# Editing a nanobody against a YbaB/EbfC family protein

The starting design is a 125-residue nanobody (VHH), modelled against a strand and neighbouring loops of its target, a YbaB/EbfC DNA-binding family protein from Micromonosporaceae. All structures and binding effects here are computed predictions, and experiments might show something different.

Target sequence: MGKLDRYFEDVARIRAEGVSTNGWVTVAREHDGDIEVDIRPGMLRRCDPDQVATEIRTALFAAVADHRRQYRQLRIDYFGSPLGVEPFTPFELEHGGMQEP

Starting nanobody sequence: QVQLQESGGGLVQAGGSLRLSCAASGRTSSIYQMGWYRQAPGKEREFVATINSSGGTQYADSVKGRFTISRDNAKNTVYLQMNSLKPEDTAVYYCAALLSPDDGYYSGPNGYDYWGQGTQVTVSS

Computed backbone of the complex, before any changes:
């Protein structure tokens, strides 16, 4: 298996995960690209709708950040450069990973 | 069962630094994420920082840039480096562990499974 083929395989198999601020929601991107969402029992009894929305949002953002961090590291590992260019920041969000201009 | 032991708390002047440690023991292979929470007198416990099994980190806005969470996998220990401490950082700091969804218990006021006993951090002006 060549270096480029191994790189593509590793990128495709990134498993990323994010846990919400208070631990109620876990979002995972599995090795096959499927999205799993786990909600621990009791959140709907203990959280109002705004808190539920925040838990979901923070879990999702954490999973996305985890994926971007791992992708950036793969670029460094395989090619010696992160090429981590900020594609845009309209909401002050950080976008990791390689950018092709 | 997982046991968590915090250490490193104490009294420090504003602007100073402390490093908290949380050593995990027991069935640590099931730990999915670890983190730090704090509770000041008369307030609810609040999020400070987390680190997942892949090394991904999250921080509360109030500590971003001042606190750094890290992990030593060989020691099953998570650290919280606290720099530029302020009087409002005064609180009991708790370590928490979340087990994988298949192994976790429901055990607290939020979704985390295990908690340490806490370590006091006091920042004087």
């Amino acid at each position: 298996m060549g270096k480029l083929d191994r790189y593509f395989e590793d990128v495709a198999r990134i498993r990323a995960e994010g846990v919400s601020t208070n631990g109620w929601v876990t979002v995972a991107r599995e090795h096959d690209g499927d999205i799993e969402v786990d909600i621990r029992p009791g959140m709907l009894r203990r959280c109002d709708p705004d808190q539920v929305a925040t838990e979901i949002r923070t879990a999702l953002f954490a999973a996305v950040a985890d994926h971007r961090r791992q992708y950036r590291q793969l670029r460094i590992d395989y090619f010696g450069s992160p090429l981590g260019v900020e594609p845009f920041t309209p909401f002050e969000l950080e976008h990791g990973g390689m950018q092709e201009p | 069962q997982v046991q968590l032991q915090e250490s490193g708390g104490g009294l420090v002047q504003a602007g100073g630094s402390l490093r908290l440690s949380c050593a995990a023991s027991g069935r640590t292979s099931s730990i999915y994420q670890m983190g730090w929470y704090r509770q000041a007198p008369g307030k609810e416990r609040e999020f400070v920082a987390t680190i997942n099994s892949s090394g991904g980190t999250q921080y509360a806005d109030s500590v971003k840039g001042r606190f750094t969470i890290s992990r030593d996998n060989a020691k099953n220990t998570v650290y919280l480096q606290m720099n530029s401490l302020k009087p409002e950082d005064t609180a009991v700091y708790y370590c928490a562990a979340l087990l994988s969804p298949d192994d976790g218990y429901y055990s607290g006021p939020n979704g985390y499974d295990y908690w340490g006993q806490g370590t006091q951090v006091t920042v004087s002006s």

Numbering is sequential along each chain and follows no antibody scheme. The binder's CDR1 and CDR2 loops meet the target strand at Glu17 and Val19, and CDR2 also reaches a helix at Ala62 and Arg69. Framework residues Tyr37 and Phe47 meet target Thr21. CDR3 lies over target Asn22 and Gly23, and its Asp113 forms a salt bridge with target Arg40.

Each round edits the reference, the best design so far, and is judged against it. Edited positions always belong to the binder.

## Round 1: p.Gln58Thr and p.Gly108Trp

Gln58 in CDR2 hydrogen-bonds to the backbone of target Val19 and rests against Ala62, while the backbone of Gly108 in CDR3 bonds to target Arg46. The pair is predicted to weaken binding. The variant cannot be placed reliably. Threonine may be too short or tryptophan too bulky, but their effects are not separated.

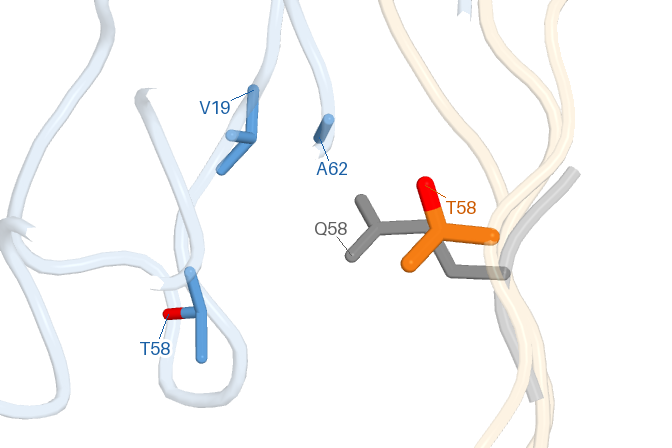
The p.Gln58Thr edit, with the old side chain in gray, the new one in orange, and target Val19, Thr58 and Ala62 in blue. Throughout, dashed lines are the polar contacts of just the one model drawn; the text counts only contacts that most of the models share.

## Round 2: p.Gly111Met

The backbone of Gly111 in CDR3 hydrogen-bonds to target Arg40 and to the backbone of target Asn22. Methionine here is expected to reduce affinity. No dependable arrangement emerges, but such a close backbone approach plausibly leaves little room for a side chain.

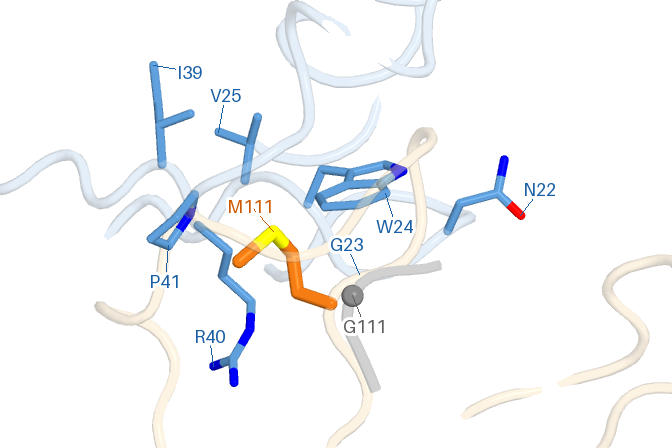
The p.Gly111Met variant laid onto the earlier pose, near target Asn22, Gly23, Trp24 and Arg40.

## Round 3: p.Tyr106Gly

Tyr106 in CDR3 only grazes target Arg40. Removing its ring is predicted to strengthen binding, and the variant becomes the reference. Gly106 has no lasting target contact, and binder Gly108 loses its bond to target Arg46. The contacts do not explain the gain, though glycine may let the loop settle more easily.

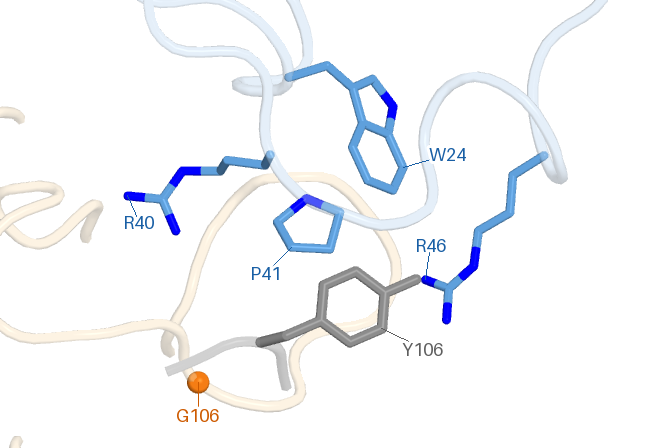
The p.Tyr106Gly edit with target Trp24, Arg40, Pro41 and Arg46.

## Round 4: p.Ser54Arg and p.Tyr105Phe

Ser54 in CDR2 bonds through its backbone to target Arg69, and Tyr105 in CDR3 lies against target Arg40 and Pro41. Together the edits are predicted to weaken binding. The new contacts are uncertain, so the cost could come from the added charge and bulk, the missing tyrosine hydroxyl, or both.

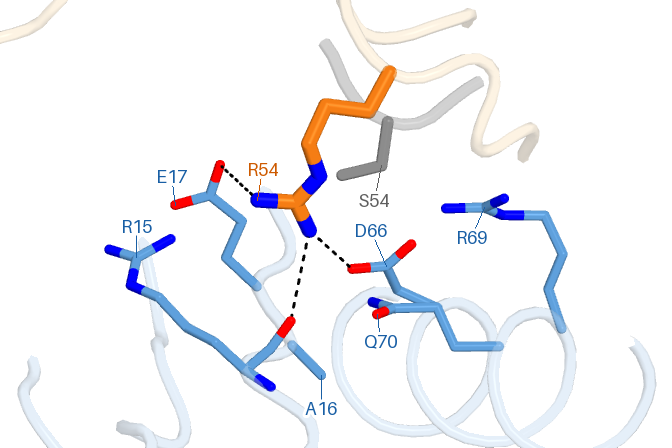
The p.Ser54Arg edit near target Arg15, Glu17, Asp66 and Arg69.

## Round 5: p.Gln33Met and p.Asn52Arg

Gln33 in CDR1 touches target Val19, and in this reference Asn52 in CDR2 hydrogen-bonds to target Asp66. Replacing both is expected to reduce affinity sharply. The binder has no well-defined placement. Arginine could in principle pair with an aspartate, but it may be too long for this site, and methionine gives up glutamine's polar amide.

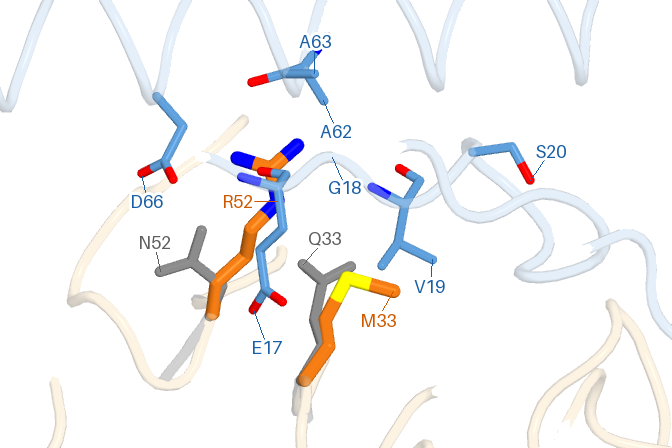
The p.Gln33Met and p.Asn52Arg variant laid onto the earlier pose, near target Glu17, Val19 and Asp66.

## Round 6: p.Gln58Leu and p.Tyr105Phe

Gln58 sits against target Ala62, and Tyr105 against target Arg40 and Pro41. This combination is predicted to weaken binding. Its geometry is unresolved. Both edits remove hydrogen-bonding groups, which may suit this polar surface poorly, but neither is tested alone.

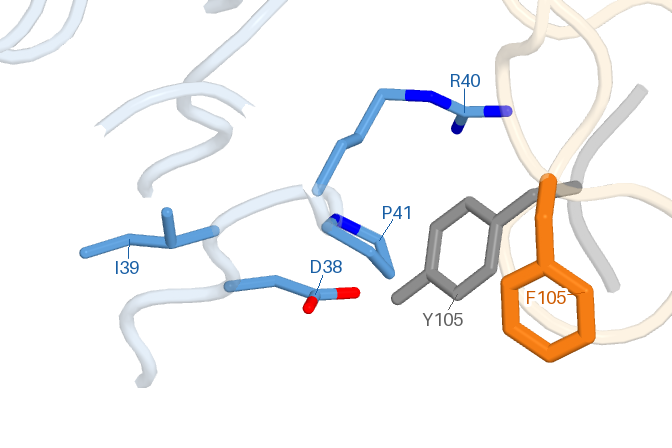
The p.Tyr105Phe edit beside target Asp38, Ile39, Arg40 and Pro41.

## Round 7: p.Asn110Asp and p.Tyr112Phe

In CDR3, Asn110 contacts target Asn22 and Trp24, while Tyr112 covers target Asn22 and Gly23. The edits are predicted to weaken binding greatly. No trustworthy pose results. Since both nearly preserve shape, the likelier cause is the new negative charge or the lost hydroxyl.

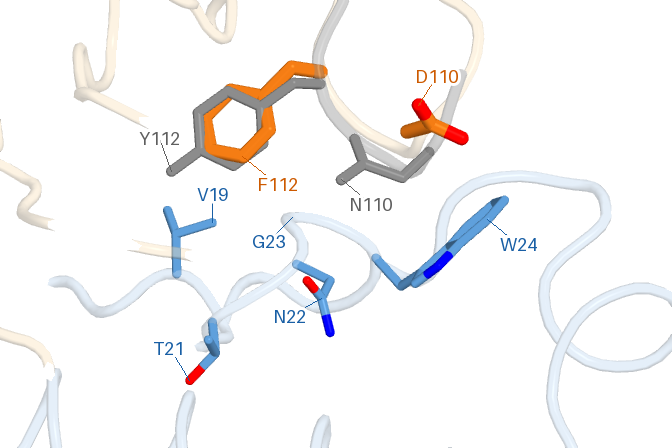
The p.Asn110Asp and p.Tyr112Phe edits along target Thr21, Asn22, Gly23 and Trp24.

## Round 8: p.Tyr105Gly

Tyr105 leans on target Arg40 and Pro41. Deleting its side chain is expected to reduce affinity. Gly105 hardly reaches Arg40, and binder Asn110 loses its packing against target Trp24. The ring probably supplies useful contact surface and may also brace CDR3.

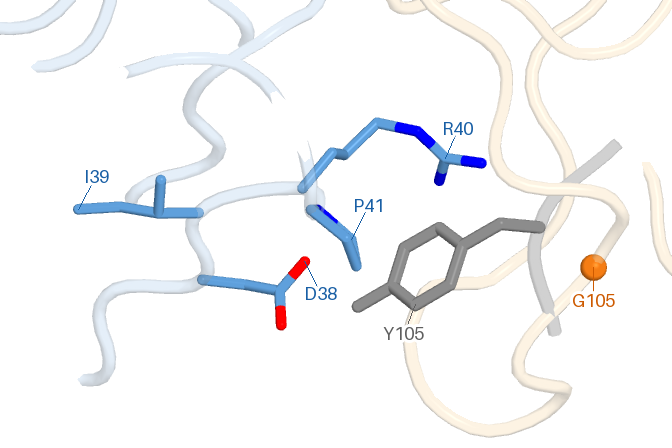
The p.Tyr105Gly edit beside target Arg40 and Pro41.

## Round 9: p.Tyr32Ile and p.Ser54Arg

Tyr32 in CDR1 rests on target Glu17 and Thr26, and the Ser54 backbone bonds to target Arg69. The pair is expected to enhance affinity, and both edits join p.Tyr106Gly in the reference.

Ile32 only brushes target Val19 and Thr26. Arg54 forms a salt bridge with target Asp66 and bonds to the backbone of target Arg15, despite that residue's nearby positive charge. Binder Gln33 and Gln58 gain bonds to the backbone of target Ser20 and Val19, respectively. Gln58 also shifts its packing from target Ala62 to Thr21, while binder Leu98 leaves Val19.

The salt bridge is a plausible contributor, but Arg54 also appears in the unfavorable pair of round 4, so the credit belongs to the combination.

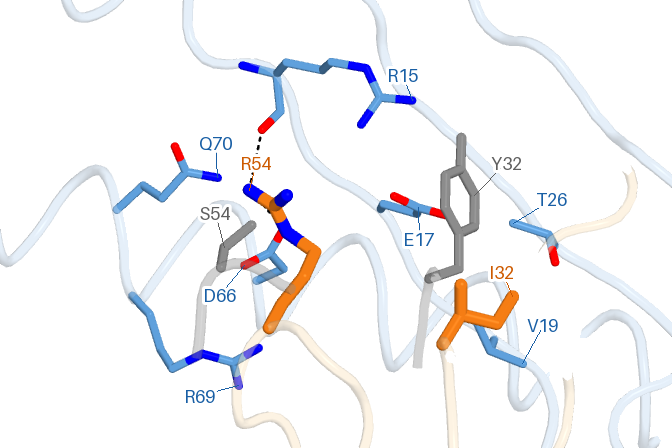
The p.Tyr32Ile and p.Ser54Arg edits with target Arg15, Glu17, Val19, Thr26 and Asp66.

## Round 10: p.Arg54His and p.Tyr112Thr

Arg54 links target Asp66 and the Arg15 backbone. Tyr112 bonds to the backbone of target Thr21 and covers Asn22 and Gly23. Shortening both is predicted to weaken binding severely. The new pose is in doubt, but histidine, being mostly neutral, probably cannot replace the salt bridge, and threonine lacks tyrosine's reach.

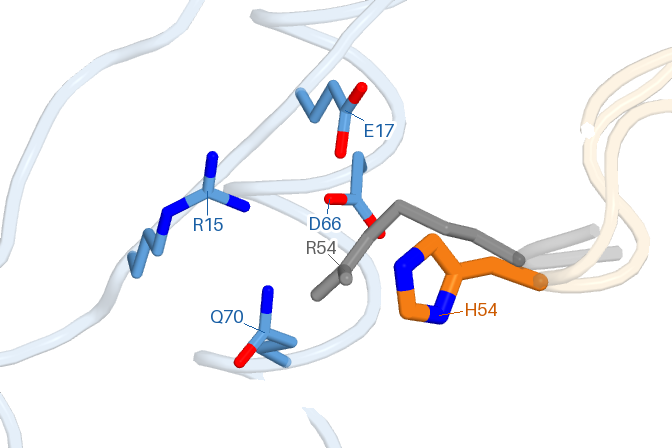
The p.Arg54His edit laid onto the earlier pose, near target Arg15, Glu17, Asp66 and Gln70.

## Round 11: p.Arg54Ser and p.Gly111Val

Arg54 pairs with target Asp66, and the Gly111 backbone bonds to target Arg40. These edits are expected to reduce affinity markedly. Contacts cannot be assigned with confidence. Serine cannot form the salt bridge, and branched valine may crowd the target loop, so either could contribute.

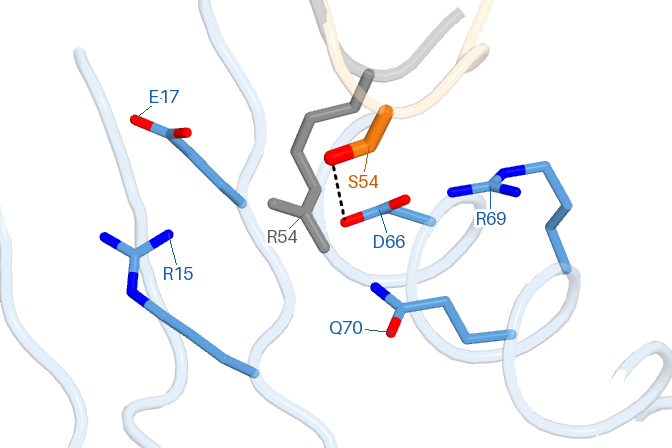
The p.Arg54Ser edit near target Arg15, Glu17, Asp66 and Arg69.

## Round 12: p.Gly56Ser

Gly56 in CDR2 makes only glancing contact with target Arg69. Serine is predicted to weaken binding by a wide margin. It skims target Ala62 and Ala65, and the backbone of binder Pro109 gains a bond to target Arg46. These contacts leave the loss unexplained; CDR2 may need a backbone conformation that favors glycine.

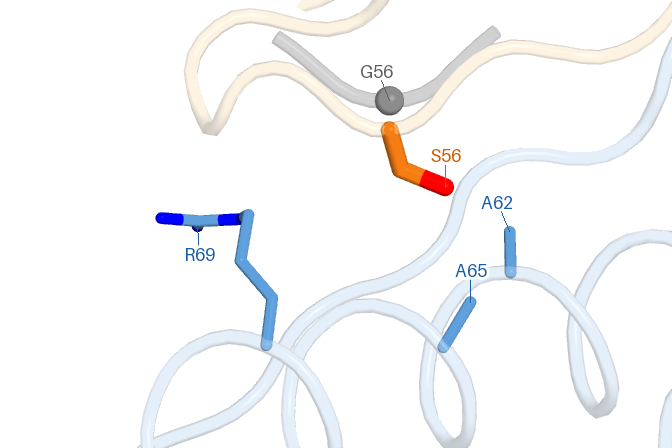
The p.Gly56Ser edit beside target Ala62, Ala65 and Arg69.

## Round 13: p.Asn110Leu and p.Gly111Lys

Asn110 now lightly touches target Asn22, Gly23 and Trp24, while the Gly111 backbone bonds to target Arg40. The double edit is expected to reduce affinity greatly. It yields no reliable placement. Lysine would bring bulk and positive charge close to Arg40, although leucine may share responsibility.

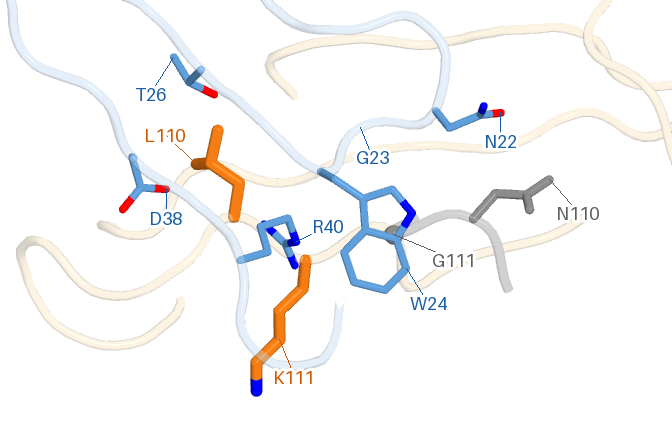
The p.Asn110Leu and p.Gly111Lys variant laid onto the earlier pose, near target Asn22, Trp24 and Arg40.

## Round 14: p.Thr50Val

Thr50 in CDR2 just reaches target Thr21. Valine is predicted to leave binding essentially unchanged, and the reference keeps threonine. Val50 sits more fully against Thr21, suggesting that a similarly sized nonpolar side chain is tolerated but adds little.

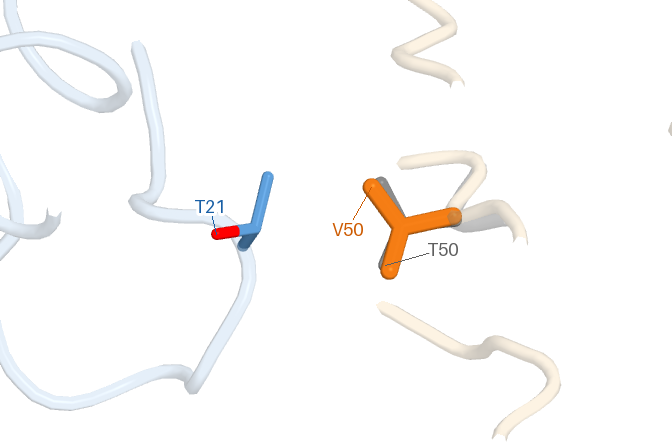
The p.Thr50Val edit beside target Thr21.

## Round 15: p.Gly111His

Gly111 holds target Arg40 through a backbone hydrogen bond. Histidine is predicted to weaken binding. It lies against target Asn22, Gly23 and Trp24, but the Arg40 bond is absent. Extra packing apparently does not make up for glycine's close fit, consistent with the methionine, valine and lysine variants.

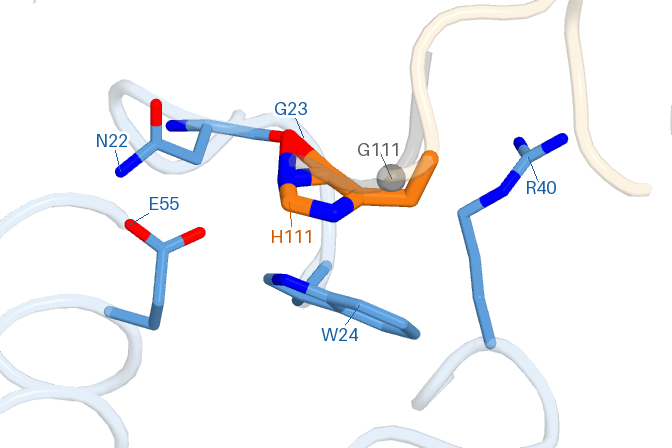
The p.Gly111His edit with target Asn22, Gly23, Trp24 and Arg40.

## Round 16: p.Pro101Ser and p.Asn110Phe

In CDR3, Pro101 rests on target Asp38, and Asn110 skirts target Asn22, Gly23 and Trp24. Changing both is expected to enhance affinity, and this variant becomes the reference.

Ser101 has no persistent target contact, whereas Phe110 settles against Asn22. Binder Tyr37 gains a hydrogen bond to target Asn22, as does binder Gln58 to target Thr21. Binder Tyr105 trades its packing against target Arg40 for a backbone bond to Arg46. The phenyl ring may seat the target loop better, though this round alone cannot separate the edits.

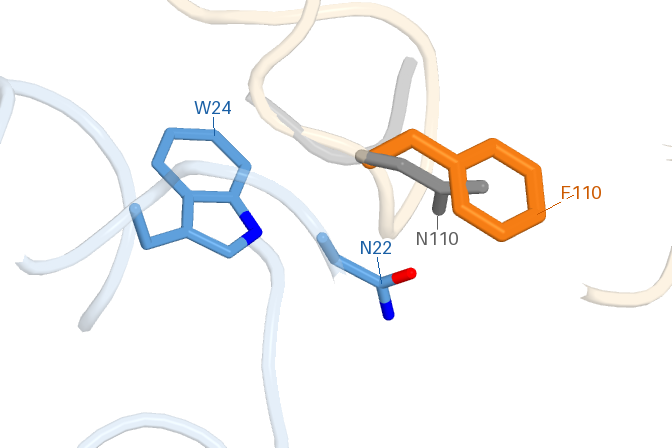
The p.Asn110Phe edit beside target Asn22 and Trp24.

## Round 17: p.Phe110Asn

Phe110, which lies against target Asn22, returns to asparagine while Ser101 stays. The reversal is predicted to weaken binding. Asn110 only grazes target Asn22, Trp24 and Arg46, and the bonds just gained by binder Tyr37, Gln58 and Tyr105 disappear. This isolates a benefit of Phe110, which probably helps position other parts of the interface.

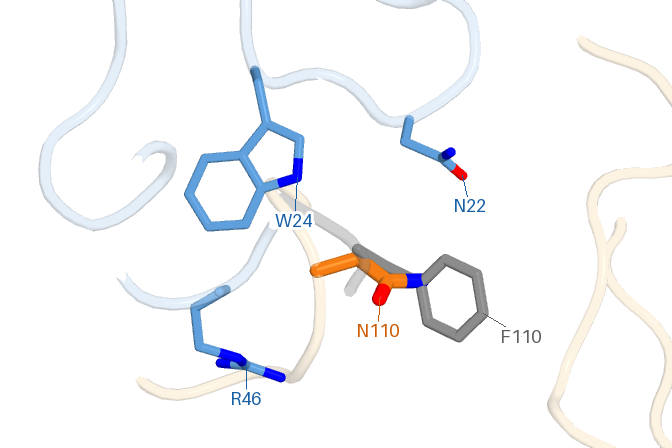
The p.Phe110Asn edit with target Asn22, Trp24 and Arg46.

## Round 18: p.Tyr105Ser and p.Phe110Asp

Tyr105 touches target Pro41 and bonds through its backbone to Arg46, while Phe110 covers target Asn22. Losing both rings is expected to reduce affinity steeply.

Ser105 hydrogen-bonds to target Arg40 and binder Gly108 regains its bond to target Arg46, but Asp110 scarcely meets target Asn22 and Trp24. Binder Tyr37, Gln58 and Pro109 lose bonds to target Asn22, Thr21 and Trp24, respectively. The new polar contacts seem a poor exchange for aromatic packing and the bonds it supports.

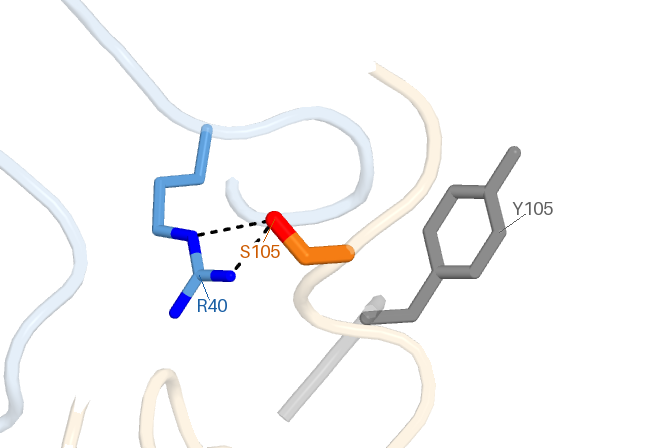
The p.Tyr105Ser edit beside target Arg40, with the old binder laid onto the new pose.

## Round 19: p.Asp103Thr and p.Tyr112Met

Asp103 in CDR3 is in marginal contact with target Arg40. Tyr112 bonds to the backbone of target Thr21 and rests on Asn22. The pair is predicted to weaken binding substantially.

Thr103 makes no stable contact. Met112 keeps the Asn22 packing and bonds to that residue backbone to backbone, but lacks the Thr21 bond. Binder Tyr37 and Gln58 also lose their bonds to target Asn22 and Thr21. Tyrosine may organize this network, although removing a negative charge near Arg40 could matter too.

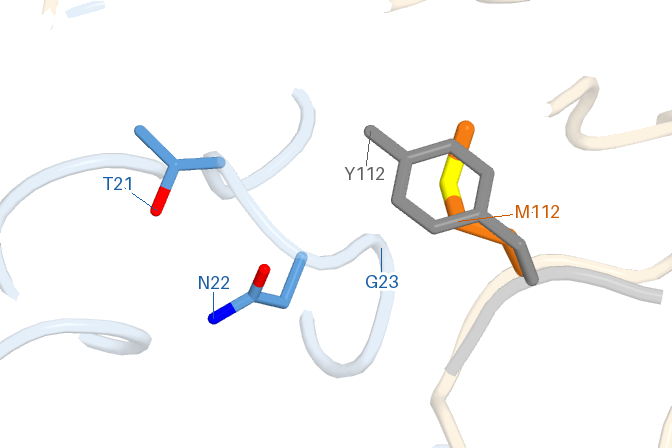
The p.Tyr112Met edit along target Thr21, Asn22 and Gly23.

## Final design: p.Tyr32Ile, p.Ser54Arg, p.Pro101Ser, p.Tyr106Gly and p.Asn110Phe

The best design overall is the reference from round 16. Its edits together are predicted to strengthen binding greatly over the start, and its interface is modelled with moderate confidence.

Final nanobody sequence: QVQLQESGGGLVQAGGSLRLSCAASGRTSSIIQMGWYRQAPGKEREFVATINSRGGTQYADSVKGRFTISRDNAKNTVYLQMNSLKPEDTAVYYCAALLSSDDGYGSGPFGYDYWGQGTQVTVSS

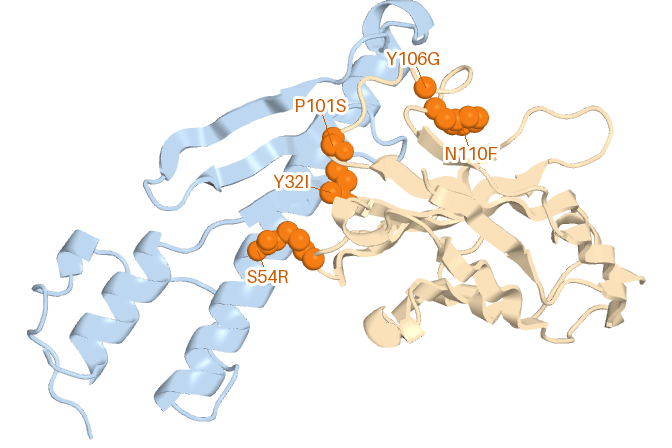
The whole final complex, with the target in pale blue, the binder in pale orange and the side chains that differ from the start as orange spheres.

## What this target wants from a binder

The predictions favor a binder that surrounds the target segment from Val19 to Trp24 with hydrogen bonds and aromatic rings. Binder Gln33 and Gln58 supply amides, Tyr37 and Tyr112 supply rings with hydroxyl groups, and Phe47 and Phe110 supply packing. Of these, only Phe110 is tested by a single edit.

Around target Arg40 and Pro41, the favored design keeps the binder's Tyr105 ring, nonpolar Leu98, acidic Asp113 and a bare backbone at Gly111. Near target Asp66, it has a long, positive side chain at binder position 54, favored in combination with Ile32.

The predictions argue against adding side chains at binder Gly56 or Gly111 and against removing the rings at 105 or 110. Combinations that put aspartate at 110 or replace Gln58 or Tyr112 also fare poorly. Bulk appears useful only where it fits: the lightly engaged ring at 106 is better replaced by glycine, while the same edit at neighbouring 105 is predicted to weaken binding.